Side-chain requirements of a minibinder against a LytTR-type domain

An exposed β-strand flanked by aromatic and charged residues poses a mixed chemical problem. A partner must satisfy backbone hydrogen bonds, cover nonpolar rings and accommodate charges that would otherwise face water. Such a site occurs on the target considered here, an HTH LytTR-type domain-containing protein from Paenibacillaceae. All structures below are generated by computer, and all effects on binding are predicted from them rather than measured.

The target sequence is: MTLKDRNVYEDFDVETDILFFKVGSLGLVIFHGSNYNIKKRMSAEEINRLIGSGTFQPAGSDCYVNIGKISAIEEGTVYFGGRGPDHKRLPVSRWRVHSLRTRLTTHGGKQAQ

The starting design, a 71-residue minibinder, is: DNENLPIDIEDYDPEEVKKMNFAKKKKYVKKYVKVRAKKLSEESKRALRYILYEDFGLTPKEIEEVIKLLQ

Folding the sequences together gives this model.
């Protein structure tokens, strides 16, 4: 590796790579990647840090979606790129659709700052 | 549900598995890392390499050996 930024074994980051996560009982979090899931038990402090990061926004009961990964929101569904059967999609409540779209507009409009 | 995912990584205690020798780590990877695809995507491999490096404490050589064993 000619660059010292990151090696291939450190080239993963929840805020960069995870589409959404769901918080279950006793701190069991399920991270949804494009074609994988990672189950990890996390402390309340760690979970709250992710929720407060600005990268993830509420999308449902105990479900948090990565704003930077949303490609479209249509008919109560969040898409992350592809629409085929092998691509994940996330249903969201109607009232959360508005909040997510507002965050997308603010995120895109303020990224230059 | 997501029973057909190419990789499904179950809950384990990183501090426990990190202390194991390599032979035992291989056994526990097979227990907690469910691989269902013959060929893994580069995105899946990136996630798997990270988990094996950070949580299992494997060396790069050990990681590549384990990935071959899982496929």
């Amino acid at each position: 590796m000619t660059l010292k930024d990151r090696n291939v074994y450190e080239d993963f980051d929840v805020e960069t790579d995870i589409l959404f996560f769901k918080v279950g009982s006793l701190g069991l979090v399920i991270f949804h990647g494009s074609n994988y899931n990672i189950k990890k038990r996390m402390s309340a402090e760690e979970i709250n840090r992710l929720i407060g990061s600005g990268t993830f926004q509420p999308a449902g009961s105990d479900c948090y979606v990565n704003i930077g990964k949303i490609s479209a929101i249509e008919e109560g569904t969040v898409y992350f790129g592809g629409r085929g059967p092998d691509h994940k999609r996330l249903p969201v409540s109607r009232w959360r659709v508005h909040s997510l779209r507002t965050r997308l507009t603010t995120h895109g409009g303020k990224q230059a700052q | 549900d997501n029973e057909n995912l190419p990789i499904d990584i179950e809950d384990y205690d990183p501090e426990e598995v990190k202390k194991m020798n390599f032979a035992k780590k291989k056994k526990y990877v097979k227990k907690y890392v469910k691989v269902r695809a013959k060929k893994l995507s580069e995105e899946s491999k990136r996630a798997l390499r990270y988990i094996l490096y950070e949580d299992f404490g494997l060396t790069p050589k050990e990681i590549e050996e384990v990935i071959k064993l899982l496929q």

In the starting complex, binder I7 and I9 pair their backbones with target N37 and K39, while binder E10 and D11 form salt bridges with target K39 and R41. The binder's third helix lies across target F12, Y36 and I38, and joins the fourth in surrounding target Y9. Each mutant is made from the best design so far, called the working design, and is compared with it.

(1) Following N2E and A47F, predicted affinity for the target falls sharply, and no reliable bound arrangement emerges. In the working design, binder N2 is a loop residue that only grazes target N37, whereas A47, in the third helix, rests against target F12 and Y36. A phenyl ring may not fit where a methyl group meets these aromatics, although the effects of the two substitutions cannot be separated. Neither is kept.

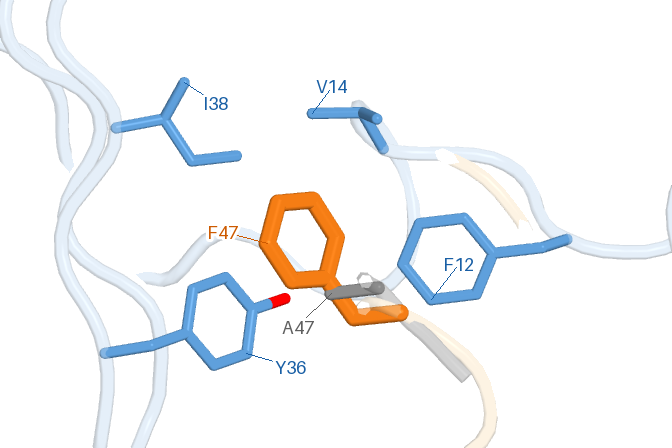
Binder substitution A47F, with the old side chain in gray, the new one in orange, and target F12, V14, Y36 and I38 in blue. Throughout, dashed lines are the polar contacts of just the one model drawn; only those that persist from model to model count as bonds in the text.

(2) Checked in silico, D8E with E43D looks like an improvement. Binder position 8, on the strand, remains marginal, brushing target N37 and K39 before and only N37 afterwards. In the third helix, E43 scarcely reaches target S34 and Y36, but D43 hydrogen-bonds to S34, and binder R46 gains contact with target F12. The shorter acid may place its carboxylate better, though this pair alone cannot assign the credit. Both substitutions enter the working design.

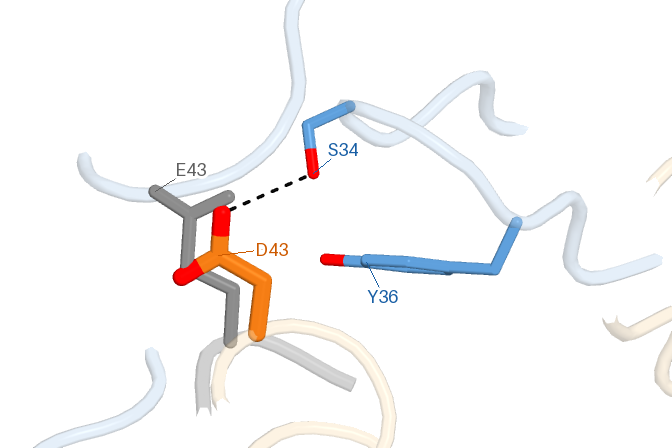
Binder substitution E43D beside target S34 and Y36.

(3) The form carrying I9W and Y50H is predicted to grip the target far less tightly, and cannot be placed on it with confidence. Binder I9 ordinarily pairs with the target strand and leans on target I38, while Y50, in the third helix, contacts target N7 and F12. Tryptophan could crowd the strand pairing, and histidine offers a smaller, more polar ring than tyrosine. Either or both may be responsible, and both are discarded.

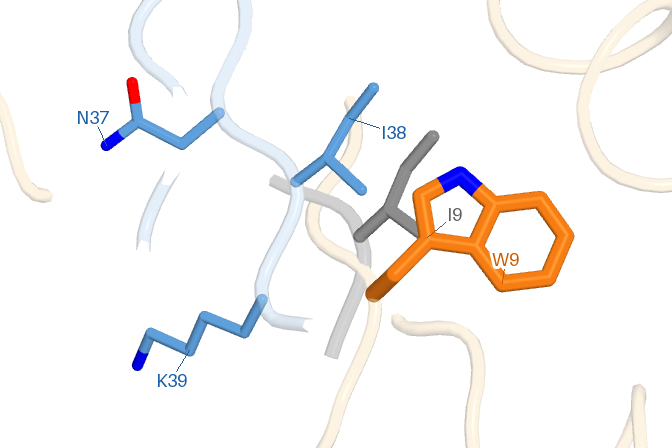
Binder substitution I9W with target N37, I38 and K39.

(4) Swapping in S41D and S44E is expected to leave a much weaker binder, for which no dependable complex is obtained. Binder S41, in a loop, and S44, in the third helix, both hydrogen-bond to target N35 in the working design. Carboxylates are larger than hydroxyls, cannot donate hydrogen bonds and would repel one another at close range, which plausibly accounts for the combined loss. The serines stay.

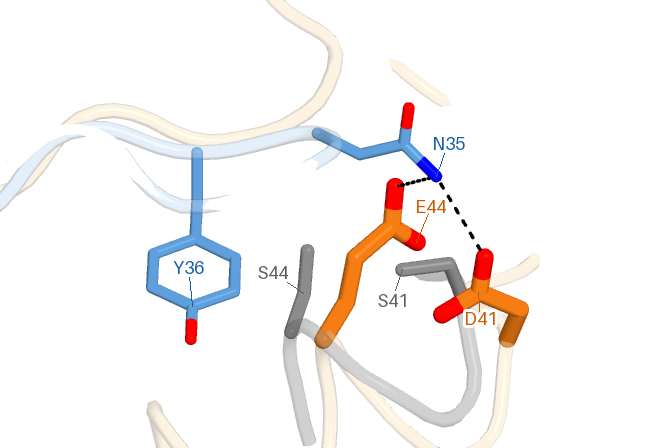
Binder substitutions S41D and S44E near target N35 and Y36.

(5) For the E54K mutant, the modelled interface binds better. Binder E54, in the third helix, hydrogen-bonds to target N7, and in the starting design it lies close to the like charge of target E10. K54 instead lies against that glutamate and forms a salt bridge with it. Binder Y50 and Y53 also gain contact with target E10, and binder E64 gains a hydrogen bond to target Y9, although binder D11 and R46 lose some packing. Relief of charge repulsion is a likely contributor, and K54 is carried forward.

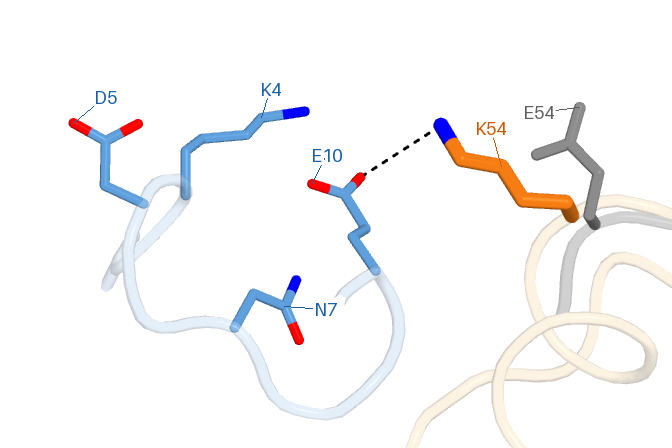
Binder substitution E54K with target K4, D5, N7 and E10.

(6) With Y53H, computed affinity decreases relative to the working design. Binder Y53, in the third helix, spans target Y9 and E10, whereas histidine reaches only Y9. Binder Y50 and K54 also lose their packing against target E10, and binder R46 loses its hydrogen bond to the backbone of target D11. The larger ring appears to help seat this target loop against the helix, so Y53 is retained.

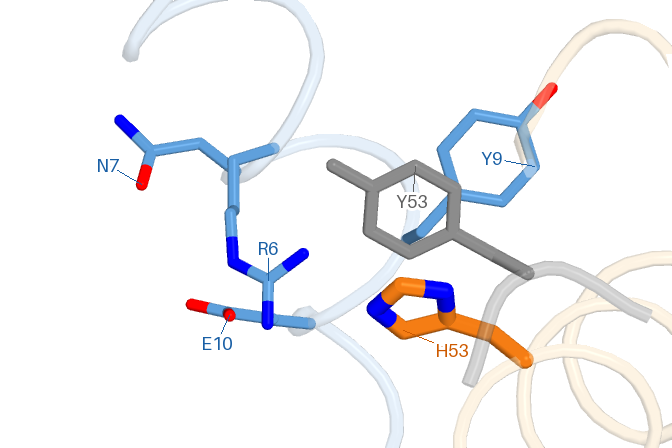
Binder substitution Y53H with target R6, N7, Y9 and E10.

(7) Assessed computationally, D43Y looks like a severe setback. Binder D43 hydrogen-bonds to target S34, but the tyrosine mutant has no trustworthy placement from which to read new contacts. A bulky, uncharged ring is probably ill suited to a position where a short side chain makes a close polar contact. The working design is unchanged.

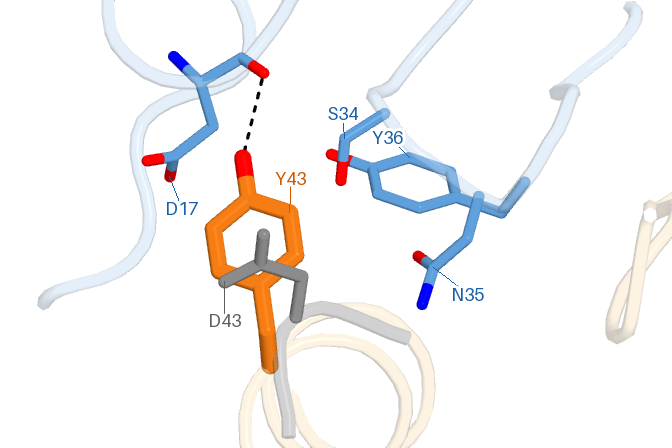
Binder substitution D43Y among target D17, S34, N35 and Y36.

(8) The I9L form is predicted to hold the target less tightly. Like isoleucine, leucine on the binder strand pairs with the backbone of target N37 and K39 and touches target I38. Binder D11 trades a hydrogen bond to the backbone of target R41 for one to K39 and gains contact with target L28, while binder E8 gains a salt bridge to target K39. These contacts do not explain the decline, although the preference of β-branched residues for strands might. I9 remains.

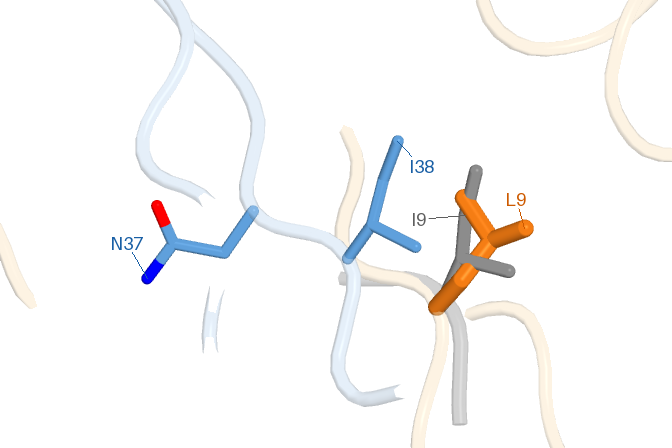
Binder substitution I9L beside target N37 and I38.

(9) Introducing A47D is expected to weaken binding greatly, and the mutant adopts no convincing bound position. The methyl group of binder A47 sits against target F12 and Y36, where an aspartate would have to shed water and find extra room. Together with the earlier mutant containing A47F, this suggests that the position needs a small, nonpolar residue. Alanine is kept.

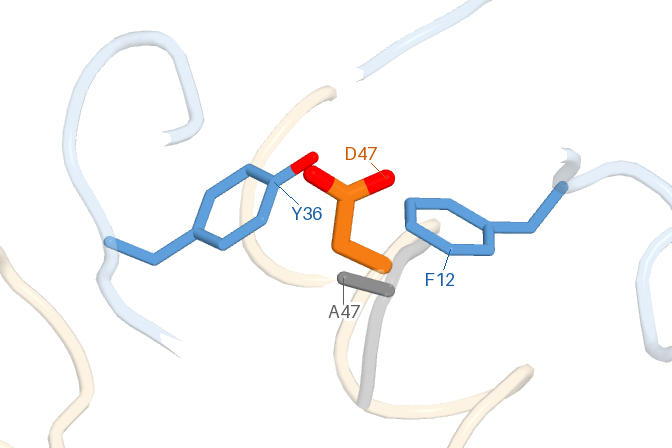
Binder substitution A47D, superimposed on the earlier design's pose, with target F12 and Y36.

(10) For the D43N mutant, the computed interface binds worse. Asparagine preserves the hydrogen bond to target S34. Elsewhere, binder K54 loses its packing and salt bridge with target E10, and binder E8 gains a salt bridge to target K39. Since the amide nearly matches aspartate in size, the negative charge itself may matter, perhaps by making a stronger hydrogen-bond acceptor. The substitution is not adopted.

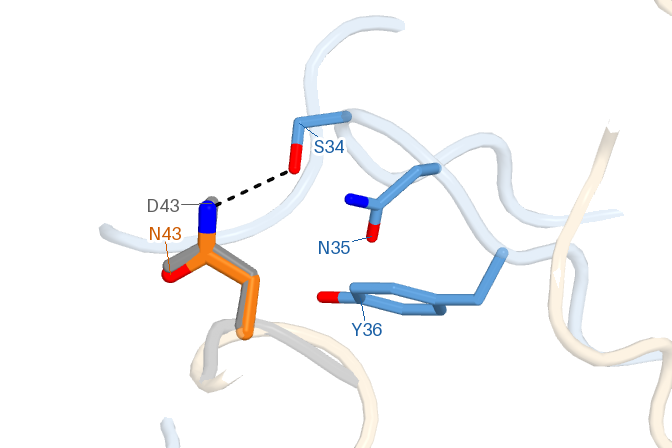
Binder substitution D43N with target S34, N35 and Y36.

(11) Following D43E, which restores the starting residue, predicted affinity decreases. Here glutamate still hydrogen-bonds to target S34 and also lies against target Y36, while contacts around binder D11 and Y12 rearrange. The added packing brings no net benefit, possibly because a longer, more flexible side chain costs more to immobilize. As binder E8 is still present, this reversal supports a real contribution from E43D in the second mutant. D43 stays.

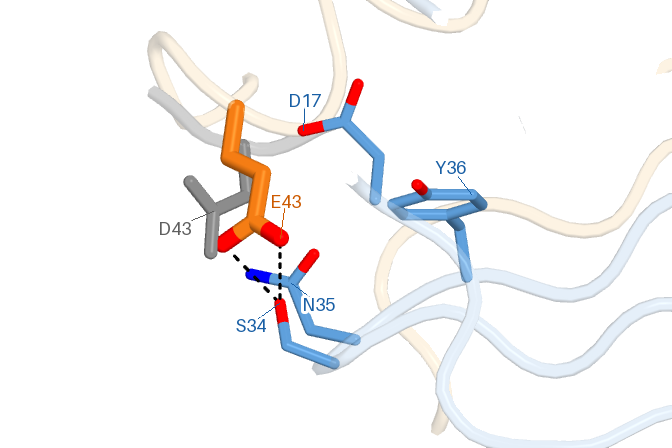
Binder substitution D43E near target D17, S34, N35 and Y36.

(12) Tested in silico, R49Y looks roughly neutral. Both arginine and tyrosine at this third-helix position rest on target Y9, suggesting that a ring can stand in for the long chain and flat guanidinium group. Binder Y12 gains contacts with target I38 and K39, while binder E64 loses its hold on target Y9. With no clear gain, the working design keeps R49.

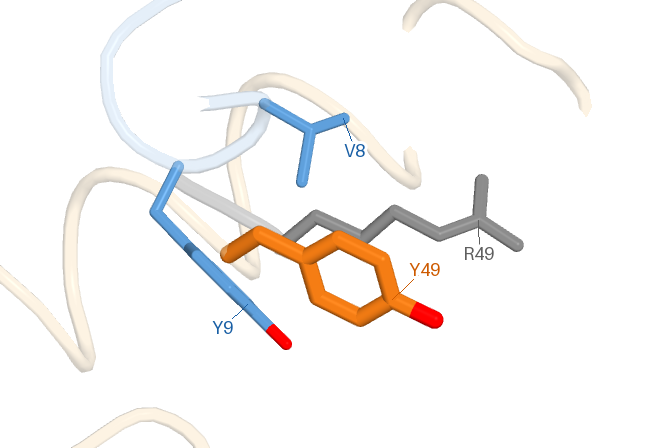
Binder substitution R49Y beside target V8 and Y9.

(13) The D43R form grips the target far less tightly in the prediction. Arginine gives up the hydrogen bond to target S34 in exchange for a salt bridge with target D17 and contact with target Y36, and binder K54 disengages from target E10. A new ion pair therefore need not mean a better interface. The results at binder position 43 together imply a preference for a side chain that is both short and acidic, and aspartate is retained.

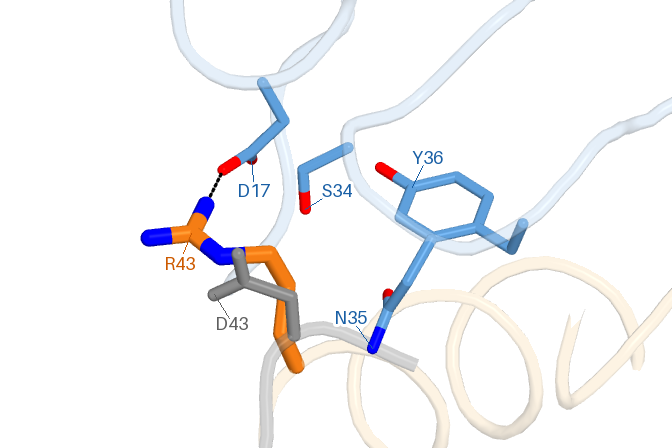
Binder substitution D43R with target D17, S34, N35 and Y36.

(14) Swapping in K54Q is expected to leave an about equally good binder. Binder K54 packs against target E10 and pairs with its charge, whereas glutamine hardly reaches it. Because losing the salt bridge costs so little, the earlier benefit of E54K probably comes mainly from removing a negative charge near target E10. The working design continues with K54.

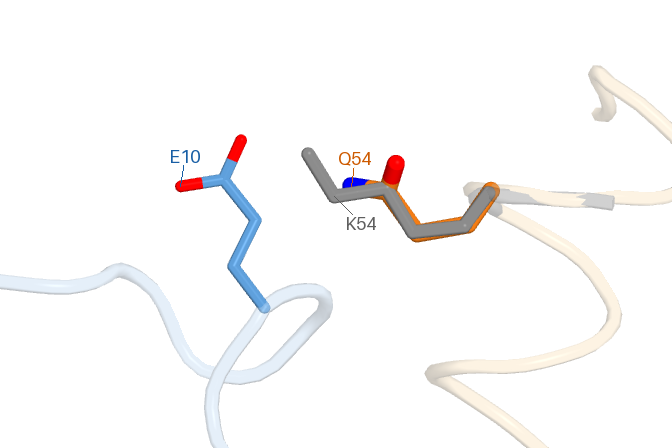
Binder substitution K54Q beside target E10.

(15) For the E64I mutant, the modelled interface binds much as before. Binder E64, in the fourth helix, both touches and hydrogen-bonds to target Y9, while isoleucine makes only glancing contact. Elsewhere, binder E8, D11 and R46 gain contacts with target K39, L28 and D11, respectively. The interaction with target Y9 may be worth little, or these gains may offset its loss. E64 is left in place.

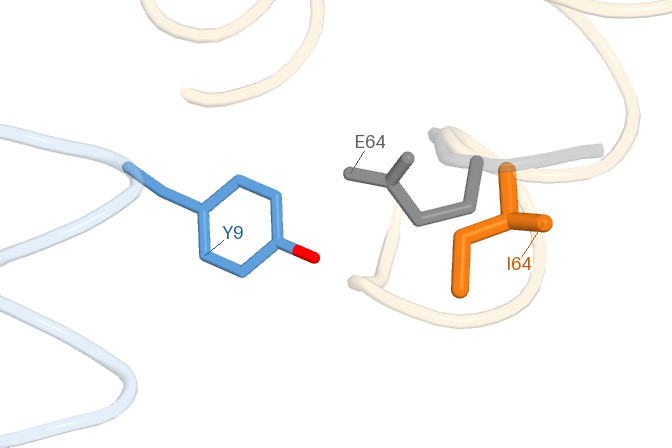
Binder substitution E64I beside target Y9.

(16) After R49Q, computed affinity for the target declines. Glutamine still touches target Y9, but binder R46 loses its hydrogen bond to the backbone of target D11, and binder Y50 its contact with target E10. Contacts around binder D11 and Y12 shift just as they do with R49Y, so they are unlikely to be the cause. Arginine and tyrosine both offer a broad, flat group, which may steady the target loop better than a small amide. The substitution is set aside.

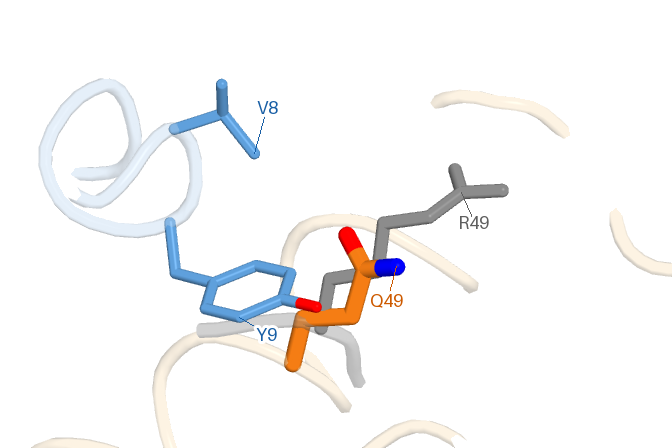
Binder substitution R49Q with target V8 and Y9.

(17) The I7L form is predicted to grip the target more tightly. On the binder strand, leucine keeps both the packing against target Y36 and the backbone pairing with target N37, and the only added contact is between binder D11 and target L28. That contact also appears in poorer mutants, so it does not explain the gain. Leucine, which branches farther from the backbone, may simply fit the tyrosine ring better. L7 joins the working design.

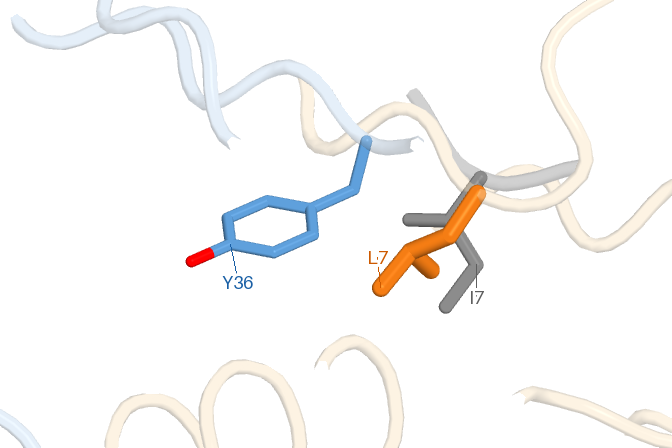
Binder substitution I7L beside target Y36.

The best design overall carries I7L, D8E, E43D and E54K. It is predicted to bind far better than the starting design, and its interface is modelled with confidence.

Its sequence is: DNENLPLEIEDYDPEEVKKMNFAKKKKYVKKYVKVRAKKLSEDSKRALRYILYKDFGLTPKEIEEVIKLLQ

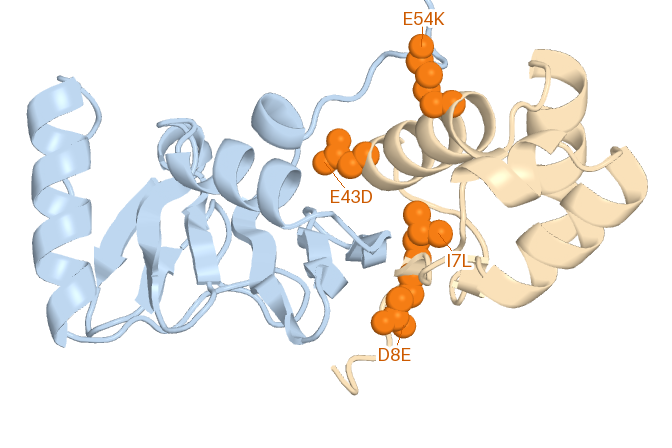
The whole final complex, with the target in pale blue, the binder in pale orange, and the side chains that differ from the start as orange spheres.

Taken together, the predictions favor a binder that pairs a strand with target N37 and K39 and lays a helix closely over target F12 and Y36. On the strand, aliphatic shape matters, with leucine preferred at binder position 7 and isoleucine at position 9. On the helix, the favored residues are a small nonpolar alanine at 47 and a short acidic aspartate at 43, facing target S34. Serines at binder positions 41 and 44, tested only together, suit target N35. The acids at binder positions 10 and 11 complement target K39 and R41, although their importance is untested.

Around target Y9 and E10, the predictions favor broad side chains on the binder: tyrosine at 53, arginine or tyrosine at 49, and possibly tyrosine at 50, which is never varied alone. Binder position 54 accepts lysine or glutamine, and position 64 tolerates the loss of its hydrogen bond. The changes predicted to be harmful are acids at 47, at 54 or at both serines, smaller polar residues at 49 and 53, a longer or uncharged residue at 43, and, less certainly, large rings at 9 and 47.